Editing an antibody Fv against 3-dehydroquinate dehydratase

The target was 3-dehydroquinate dehydratase from Verrucomicrobiota: MQWEFFQSNHEGALIDKIAALADAKFDGLVFNPGAFTHTSVALRDALAGAGLRTVEVHISNIYRREEFRHHSYTAAVSQAVITGLGFEGYHAAVRFLLKA

The starting heavy and light chains, each numbered sequentially, were: VH: QVQLQQSDAELVKPGASVKISCKASGYDFTYQYIHWVKQKPEQGLEWIGYIYAKDGKTKYNEKFKGKATLTADKSSSTAYMQLNSLTSEDSAVYFCKMQYPQYWGQGTTLTVSS VL: DIVMTQSQKFMSTSLGNRVSVTCKASQNVDDDVAWFQQKPGQSPKTLIYSASIRQSGVPDRFTGSGSGTDFTLTINNVQSEDLAEYFCQQDFKSPLTFGGGTKLEIK

Predicted structure:
Amino acid sequence: MQWEFFQSNHEGALIDKIAALADAKFDGLVFNPGAFTHTSVALRDALAGAGLRTVEVHISNIYRREEFRHHSYTAAVSQAVITGLGFEGYHAAVRFLLKA
Amino acid sequence: QVQLQQSDAELVKPGASVKISCKASGYDFTYQYIHWVKQKPEQGLEWIGYIYAKDGKTKYNEKFKGKATLTADKSSSTAYMQLNSLTSEDSAVYFCKMQYPQYWGQGTTLTVSS
Amino acid sequence: DIVMTQSQKFMSTSLGNRVSVTCKASQNVDDDVAWFQQKPGQSPKTLIYSASIRQSGVPDRFTGSGSGTDFTLTINNVQSEDLAEYFCQQDFKSPLTFGGGTKLEIK
């Protein structure tokens, strides 16, 4: 199994990385969009265009926070969403993607 | 680059209304939450409310309900805050702020003077 | 309403030192805290959001830590341009609320 890790607070860098992973024919993506979750249509479109099997992960439970956090643009193009499980959410997402 | 450009300082009489603008550039305004914040030198910072530009839905600090009205115009990428029935207590600097990325406008000074 | 308390109103330090500005929430706010820098006559500038994530363009010497109720902004290697007032804010639950501010002097 081949892994890549990438982190950026820059929207454009995340978009470029998603495209690169698609070009490299990666089988899946575990993605925490952070603060971009609630506002970034550009990330949603990048994910849709890349076609990667994606599990969106949030460390905290976004639904107990302020109302502007309750909507995720990237969730609409993700296979699944995990929220509020801390780091275990990433492990669950990886296990899910590997079972296919 | 993202920029929030606010309207010029206002000097107004008690009882009047004022409308402060906040024009966004360098980012897609439609999907943004725009916050408004009041600052008085002696009283610090107070959150007034936010507006979601896409559908115009608002949330207000209860303290400012009836005082402030938030609107947005997607076609001009501009958020507005109207302040009504002005008193000397409304004299402050008012900021707009994007939720994320968290950029601030330059501020609009409002002076309410008899 | 969630009260954000910055217990130190003034702090003084020297160039190159490390300082920590603290902020305490009256109840749990998860990681939903931002830190702002405000220089005299200017608008606030966001340094940190989500308790620990640096806003784009902010120098690495600014770091945020904490979760729940206790939050810290740490400024390493203090520079002369760090002369400012520092505010925390929670955006976990309306009404969104700010700390009272901490003024940093550099000698």
């Amino acid at each position: 199994m081949q892994w890549e890790f990438f982190q950026s607070n820059h929207e454009g860098a995340l978009i470029d990385k998603i495209a690169a992973l698609a070009d490299a024919k990666f089988d899946g993506l575990v993605f925490n969009p952070g603060a971009f979750t609630h506002t970034s249509v550009a990330l949603r479109d990048a994910l849709a265009g890349a076609g990667l099997r994606t599990v969106e992960v949030h460390i905290s439970n976004i639904y107990r926070r302020e109302e502007f956090r309750h909507h995720s643009y990237t969730a609409a193009v993700s296979q699944a969403v995990i929220t509020g499980l801390g780091f275990e959410g990433y492990h669950a997402a990886v296990r899910f993607l590997l079972k296919a | 680059q993202v920029q929030l450009q606010q309207s010029d300082a206002e000097l107004v009489k008690p009882g009047a209304s004022v409308k402060i603008s906040c024009k966004a550039s360098g980012y897609d305004f439609t999907y943004q939450y725009i916050h408004w914040v009041k600052q008085k030198p002696e009283q610090g910072l107070e959150w007034i409310g936010y507006i979601y530009a896409k559908d115009g839905k608002t949330k207000y600090n209860e303290k400012f309900k009836g005082k402030a009205t938030l609107t947005a115009d997607k076609s001009s990428s501009t958020a507005y805050m109207q302040l009504n029935s002005l008193t000397s207590e409304d004299s402050a600097v008012y900021f707009c702020k994007m939720q994320y990325p968290q950029y601030w406008g330059q501020g609009t000074t409002l002076t309410v003077s008899s | 309403d969630i009260v954000m308390t910055q217990s130190q109103k003034f702090m003084s330090t020297s160039l190159g030192n490390r300082v920590s500005v603290t902020c305490k929430a009256s109840q749990n706010v998860d990681d939903d805290v931002a830190w702002f820098q405000q220089k005299p006559g200017q608008s606030p500038k966001t340094l940190i959001y989500s308790a620990s994530i640096r806003q784009s363009g902010v120098p690495d010497r600014f770091t945020g830590s904490g979760s729940g109720t206790d939050f810290t902004l740490t400024i390493n290697n203090v520079q002369s341009e760090d002369l400012a007032e520092y505010f925390c804010q929670q955006d976990f639950k309306s009404p969104l609320t700010f700390g009272g501010g901490t003024k940093l002097e550099i000698k």

Every structure and effect on binding described here was computed, not measured in an experiment.

Step 1. Per the model, heavy-chain p.Tyr31Phe + p.Gln99Ile probably impaired recognition of the target severely. In the starting design, Tyr31 in CDR-H1 lay against target Val41 and Tyr73, and Gln99 in CDR-H3 against target Phe68. Both edits removed polar groups, but the variant could not be placed reliably, so neither could be singled out. The starting design remained the working design.

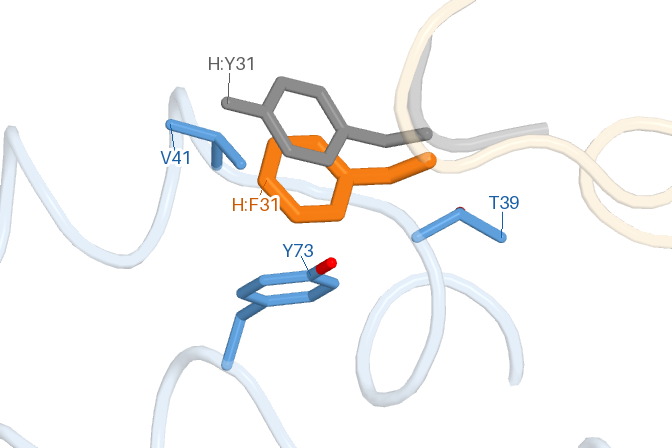
Heavy-chain p.Tyr31Phe, overlaid on the earlier pose near target Thr39, Val41 and Tyr73, with the old side chain gray, the new one orange and target residues blue. The close-ups each come from a single predicted structure, whose polar contacts are dashed; the text goes by what most predictions agree on, which may be fewer bonds.

Step 2. The predicted effect of light-chain p.Asp32Pro + p.Arg54Lys was strongly unfavorable. Asp32 in CDR-L1 had formed salt bridges with target Arg65 and Arg69, whereas Arg54 only grazed target Asn9. No dependable pose emerged. Proline carries no charge and constrains the backbone, which made it the likelier culprit, though the pairing left that unproven.

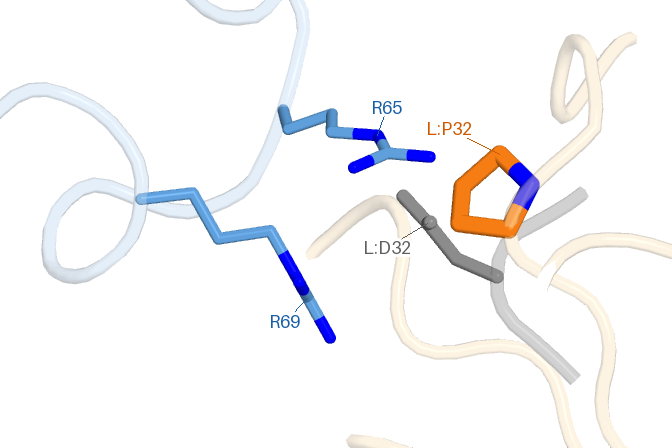
Light-chain p.Asp32Pro beside target Arg65 and Arg69.

Step 3. Binding with heavy-chain p.Tyr52Ile + light-chain p.Asp32Arg + p.Phe92Glu was predicted to worsen greatly. Tyr52 had hydrogen-bonded to target Tyr73, and Phe92 had rested on target Arg65 while pairing its backbone with that of target Glu66. Arginine at light-chain 32 would face two target arginines, so repulsion was plausible, but the model found no convincing arrangement to inspect.

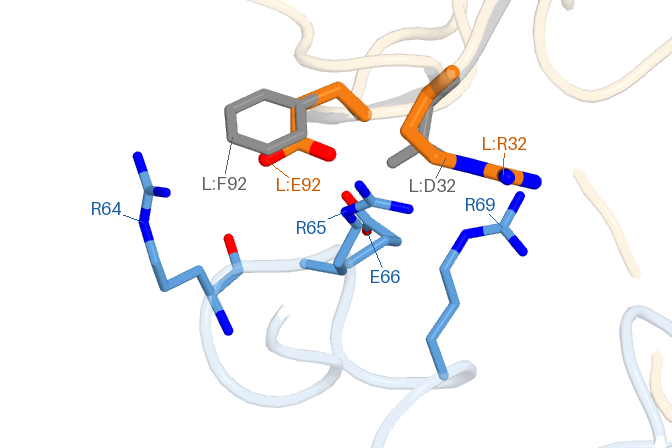
Light-chain p.Phe92Glu and p.Asp32Arg with target Arg64, Arg65, Glu66 and Arg69.

Step 4. According to the model, light-chain p.Asp30Trp probably left recognition about intact. This CDR-L1 position traded a salt bridge with target Arg64 for packing against the same residue. An aromatic ring can lie comfortably along an arginine, which may have offset the lost charge pair. With no clear gain, the edit was not kept.

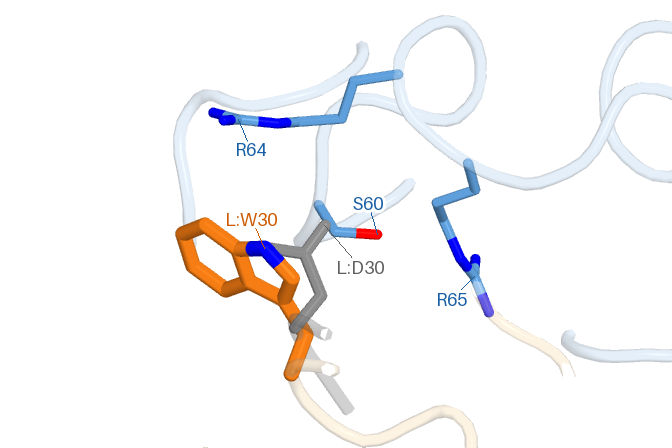
Light-chain p.Asp30Trp near target Ser60, Arg64 and Arg65.

Step 5. The computed effect of heavy-chain p.Tyr31Ser was favorable. Serine gave up the contact with target Val41, kept that with target Tyr73, and settled against target Thr39, hydrogen-bonding to its backbone. Heavy-chain Tyr27 also gained a hydrogen bond to target Glu11, and heavy-chain Gln32 met target Thr39. The smaller side chain apparently let CDR-H1 sit more snugly. This variant became the working design.

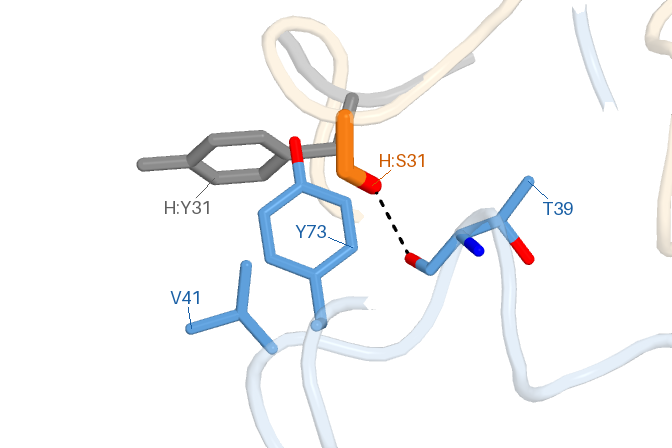
Heavy-chain p.Tyr31Ser with target Thr39, Val41 and Tyr73.

Step 6. Predicted binding with heavy-chain p.Tyr50Lys + p.Lys59Gln + light-chain p.Ser56Pro fell sharply. In CDR-H2, Tyr50 had hydrogen-bonded to target Glu66 and leaned on target Phe68, while Lys59 had bridged target Glu66 and Glu67. Ser56 had only brushed target His10. The variant had no trustworthy pose, but changing two partners of that acidic patch at once was a plausible cause.

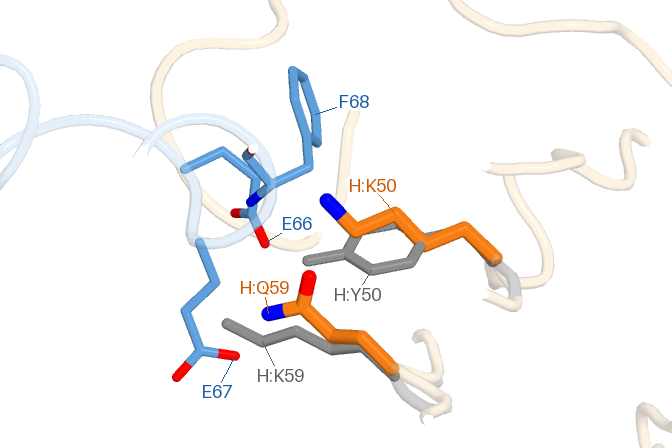
Heavy-chain p.Tyr50Lys and p.Lys59Gln, overlaid on the earlier pose beside target Glu66, Glu67 and Phe68.

Step 7. Per the model, heavy-chain p.Tyr33Trp probably made little difference to recognition. Tryptophan in CDR-H1 packed on target Phe68 as tyrosine had, and light-chain Leu96 gained contact with target Glu66. Either aromatic seemed able to cover the target's phenylalanine. The working design kept Tyr33.

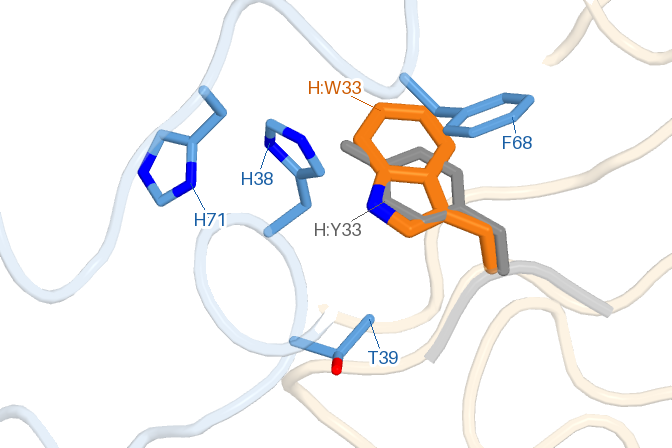
Heavy-chain p.Tyr33Trp among target His38, Thr39, Phe68 and His71.

Step 8. The modelled effect of light-chain p.Asp32Gln was strongly unfavorable. Glutamine still touched target Arg65 and Arg69 and hydrogen-bonded to the latter, but both salt bridges vanished. Light-chain Asp30 and Asp31 picked up bridges to target Arg65, while heavy-chain Tyr50 lost target Glu66. This lone edit suggested that a neutral polar group could not replace the charge at light-chain 32, consistent with steps 2 and 3.

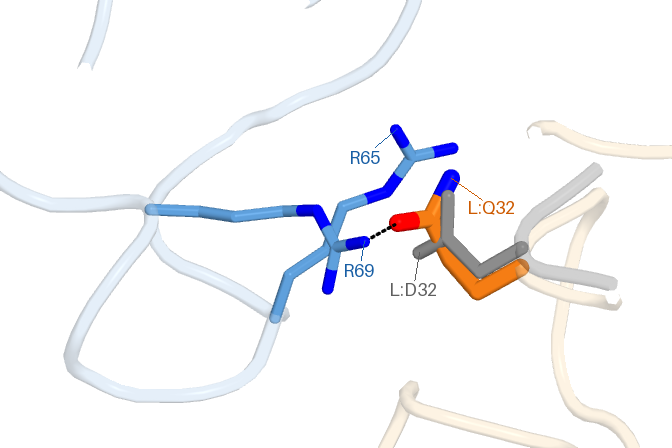
Light-chain p.Asp32Gln facing target Arg65 and Arg69.

Step 9. Binding with heavy-chain p.Tyr52Phe + light-chain p.Ser94Tyr + p.Leu96Pro was expected to worsen drastically. The edits removed the hydroxyl that Tyr52 offered target Tyr73 and altered two CDR-L3 residues near target Glu66, which Ser94 had held through both backbone and side chain. Added bulk or proline might have distorted that loop, but without a credible pose the cause stayed open.

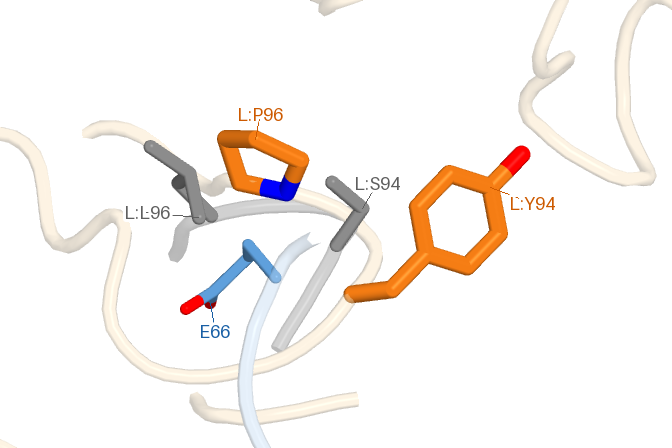
Light-chain p.Ser94Tyr and p.Leu96Pro near target Glu66.

Step 10. In the model, heavy-chain p.Tyr50Ile + light-chain p.Leu96Ile probably impaired recognition. Ile50 still reached target Phe68 but lost both the hydrogen bond and the packing with target Glu66. Light-chain 96, previously in faint contact with that glutamate, no longer touched the target consistently. Heavy-chain Lys57 gained a salt bridge to target Glu67, apparently too little to compensate.

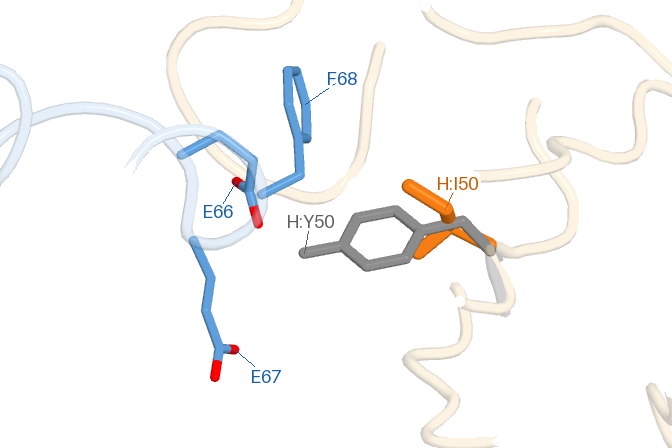
Heavy-chain p.Tyr50Ile with target Glu66, Glu67 and Phe68.

Step 11. The predicted effect of heavy-chain p.Thr30Arg + light-chain p.Leu96Asp was unfavorable. Arg30, like threonine, only skimmed target Tyr73, and Asp96 made no lasting contact. Heavy-chain Tyr50 lost target Glu66 and light-chain Asp91 lost target Phe68, although the bridge from heavy-chain Lys57 to target Glu67 reappeared. An acid placed near the target's glutamate may have unsettled its surroundings.

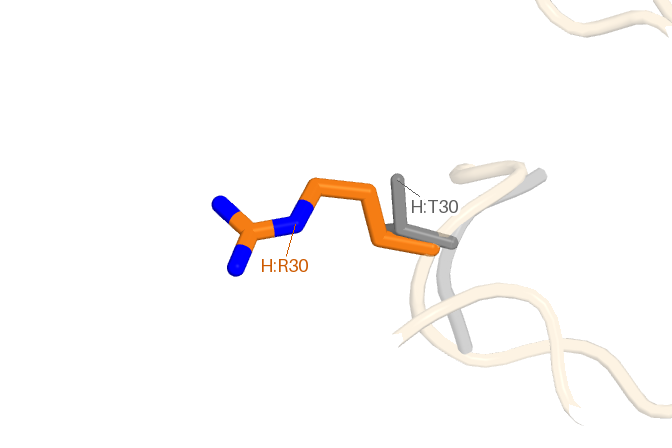
Heavy-chain p.Thr30Arg, with no target residue near enough to draw.

Step 12. Predicted binding with heavy-chain p.Tyr100His + light-chain p.Ser94Ala improved. His100 in CDR-H3 retained tyrosine's packing on target Ala35 and Phe36 and its backbone hydrogen bond to target Thr39. Ala94 lost the side-chain bond to target Glu66 but kept the backbone one, and light-chain Arg54 gained a backbone bond to target Asn9. These modest changes did not clearly explain the gain or assign it to either edit. Both entered the working design.

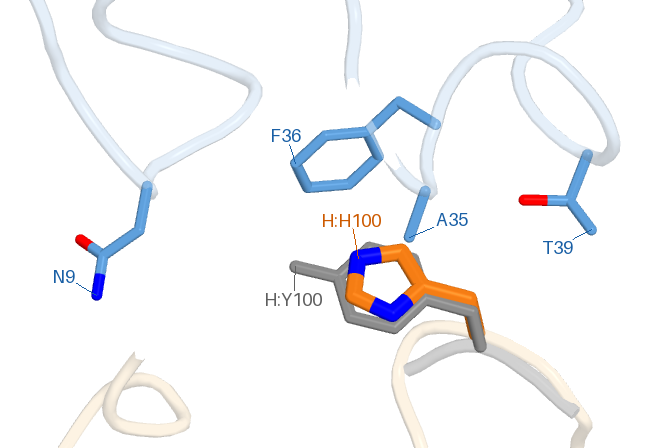
Heavy-chain p.Tyr100His with target Asn9, Ala35, Phe36 and Thr39.

Step 13. Per the model, heavy-chain p.Pro101Val probably weakened recognition greatly. Proline had scarcely touched target Phe36, and valine made no steady contact. Yet heavy-chain Ser31 lost target Thr39 and heavy-chain Tyr27 lost target Glu11, while new contacts appeared elsewhere, including one from light-chain Asp31 to target Arg65. The proline probably mattered by shaping CDR-H3 and thereby how the whole Fv sat.

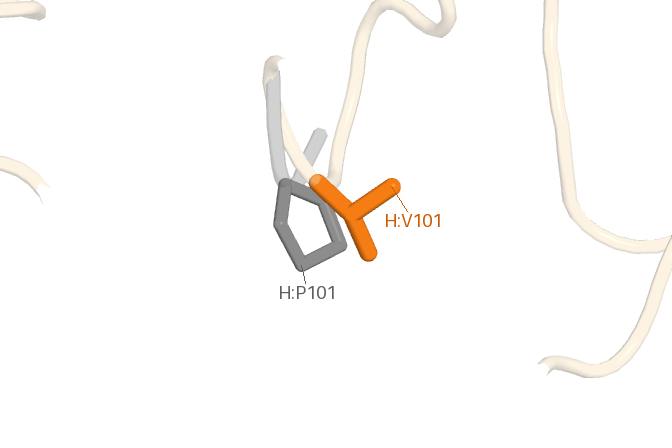
Heavy-chain p.Pro101Val, with the old binder overlaid on the new pose and no target residue within drawing range.

Step 14. The computed effect of heavy-chain p.Tyr33Trp + light-chain p.Asp91Glu was essentially null. Trp33 again covered target Phe68. The longer Glu91 in CDR-L3 kept its backbone hydrogen bond to target Arg69 but lost the salt bridge and the contact with target Phe68. Gains between heavy-chain Lys57 and target Glu67, and between light-chain Leu96 and target Glu66, may have balanced this. Neither edit was adopted here.

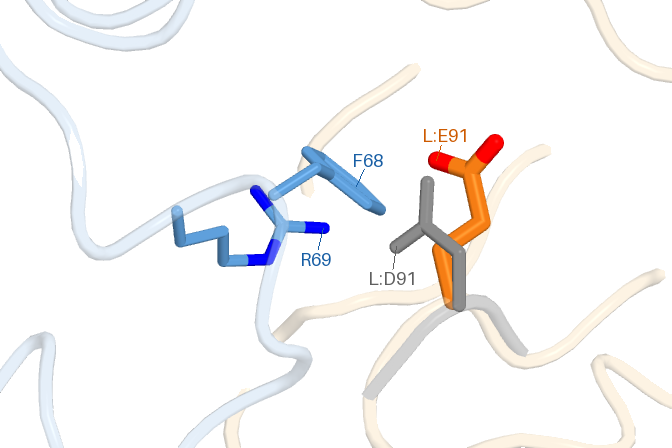
Light-chain p.Asp91Glu beside target Phe68 and Arg69.

Step 15. Binding with heavy-chain p.Tyr33Trp + p.Tyr52Trp + light-chain p.Ser56Gln was predicted to improve. Trp33 stayed on target Phe68, and Trp52 exchanged a hydrogen bond to target Tyr73 for packing on target His71. Gln56 in CDR-L2 kept serine's hydrogen bond to target His10 and added packing. The heavy-chain Lys57 and light-chain Leu96 contacts of step 14 returned. Since Trp33 alone had been neutral, the gain probably involved the other edits or the combination. All three joined the working design.

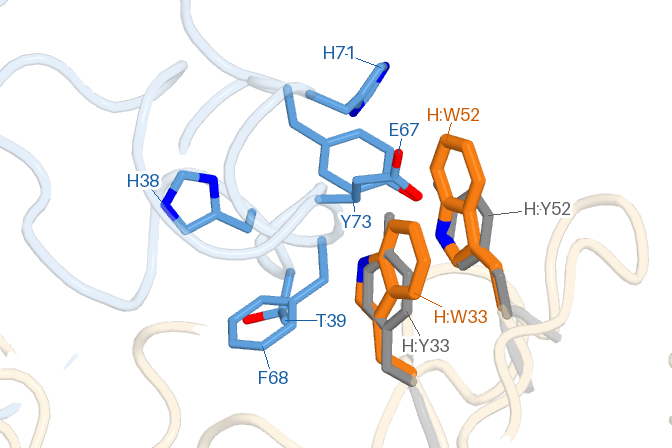
Heavy-chain p.Tyr33Trp and p.Tyr52Trp with target His38, Thr39, Glu67, Phe68, His71 and Tyr73.

Step 16. According to the model, heavy-chain p.Ser31His + light-chain p.Ile53Val probably impaired recognition. His31 hydrogen-bonded to target Tyr73 and reached target Val41, but gave up serine's hold on target Thr39. The shorter Val53 in CDR-L2 kept only a glancing contact with target Asn9. Either loss could have contributed, and the first fitted the preference seen in step 5.

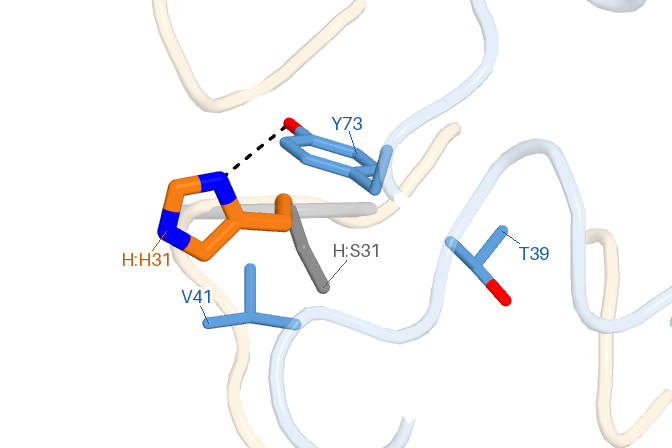
Heavy-chain p.Ser31His near target Thr39, Val41 and Tyr73.

Step 17. The predicted effect of heavy-chain p.Lys57Arg was about null. Arginine preserved the positive charge in CDR-H2 but not the salt bridge to target Glu67, and made no other persistent contact. That bridge therefore seemed to contribute little, perhaps because heavy-chain Lys59 already paired with the same glutamate. Lys57 stayed.

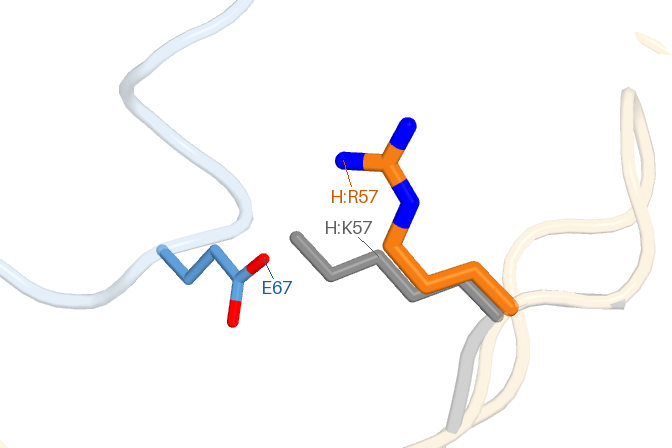
Heavy-chain p.Lys57Arg near target Glu67.

Step 18. Modelled binding with heavy-chain p.Ser31Tyr + p.Gln99Glu + light-chain p.Phe92Tyr worsened. Tyr31 returned to target Val41 and Tyr73 and abandoned target Thr39. Glu99 kept target Phe68 and added contacts with target His38 and Thr39. Tyr92 hydrogen-bonded to target Arg64, which lost its salt bridge with light-chain Asp30. Undoing step 5 was a plausible cause, though the other edits could not be excluded.

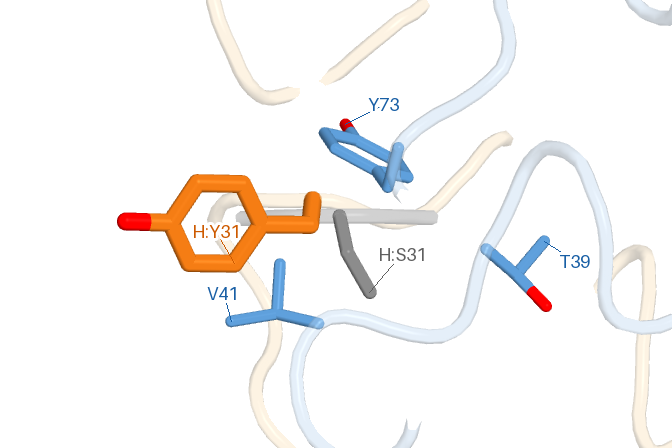
Heavy-chain p.Ser31Tyr with target Thr39, Val41 and Tyr73.

The best design was that of step 15, with a confidently modelled interface and far better predicted binding than the start. It carried heavy-chain p.Tyr31Ser + p.Tyr33Trp + p.Tyr52Trp + p.Tyr100His and light-chain p.Ser56Gln + p.Ser94Ala.

Its sequences were: VH: QVQLQQSDAELVKPGASVKISCKASGYDFTSQWIHWVKQKPEQGLEWIGYIWAKDGKTKYNEKFKGKATLTADKSSSTAYMQLNSLTSEDSAVYFCKMQHPQYWGQGTTLTVSS VL: DIVMTQSQKFMSTSLGNRVSVTCKASQNVDDDVAWFQQKPGQSPKTLIYSASIRQQGVPDRFTGSGSGTDFTLTINNVQSEDLAEYFCQQDFKAPLTFGGGTKLEIK

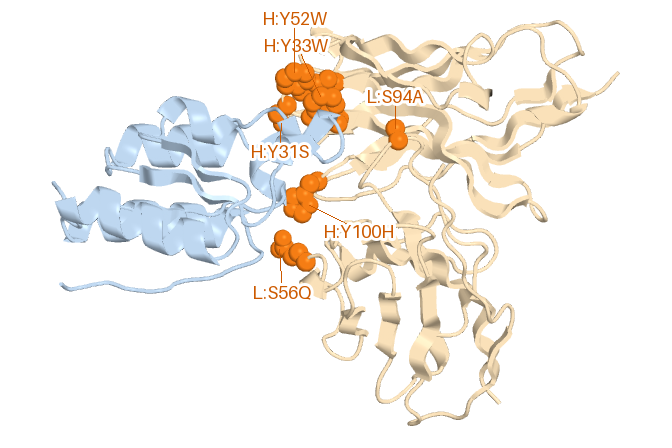
The final complex, with the target pale blue, the binder pale orange and side chains that differ from the start as orange spheres.

The predictions favored a binder that matched the target's stretch from Arg64 to Arg69. Target Arg65 and Arg69 called for aspartate at light-chain 32, whereas the acid at light-chain 30 was replaceable. Target Glu66 and Glu67 were met by heavy-chain Tyr50 and Lys59 and by the backbone of light-chain 92 and 94. Target Phe68 accepted tyrosine or tryptophan at heavy-chain 33.

Around that core, the model favored a small hydrogen-bonding residue at heavy-chain 31 for target Thr39, and proline at heavy-chain 101. Histidine at heavy-chain 100 against target Ala35 and Phe36, tryptophan at heavy-chain 52 against target His71, alanine at light-chain 94 and glutamine at light-chain 56 against target His10 were supported only in combination. The changes to avoid, on these predictions, were removing the charge at light-chain 32, putting a ring at heavy-chain 31, replacing heavy-chain Pro101, and loosening the grip of heavy-chain Tyr50 on target Glu66.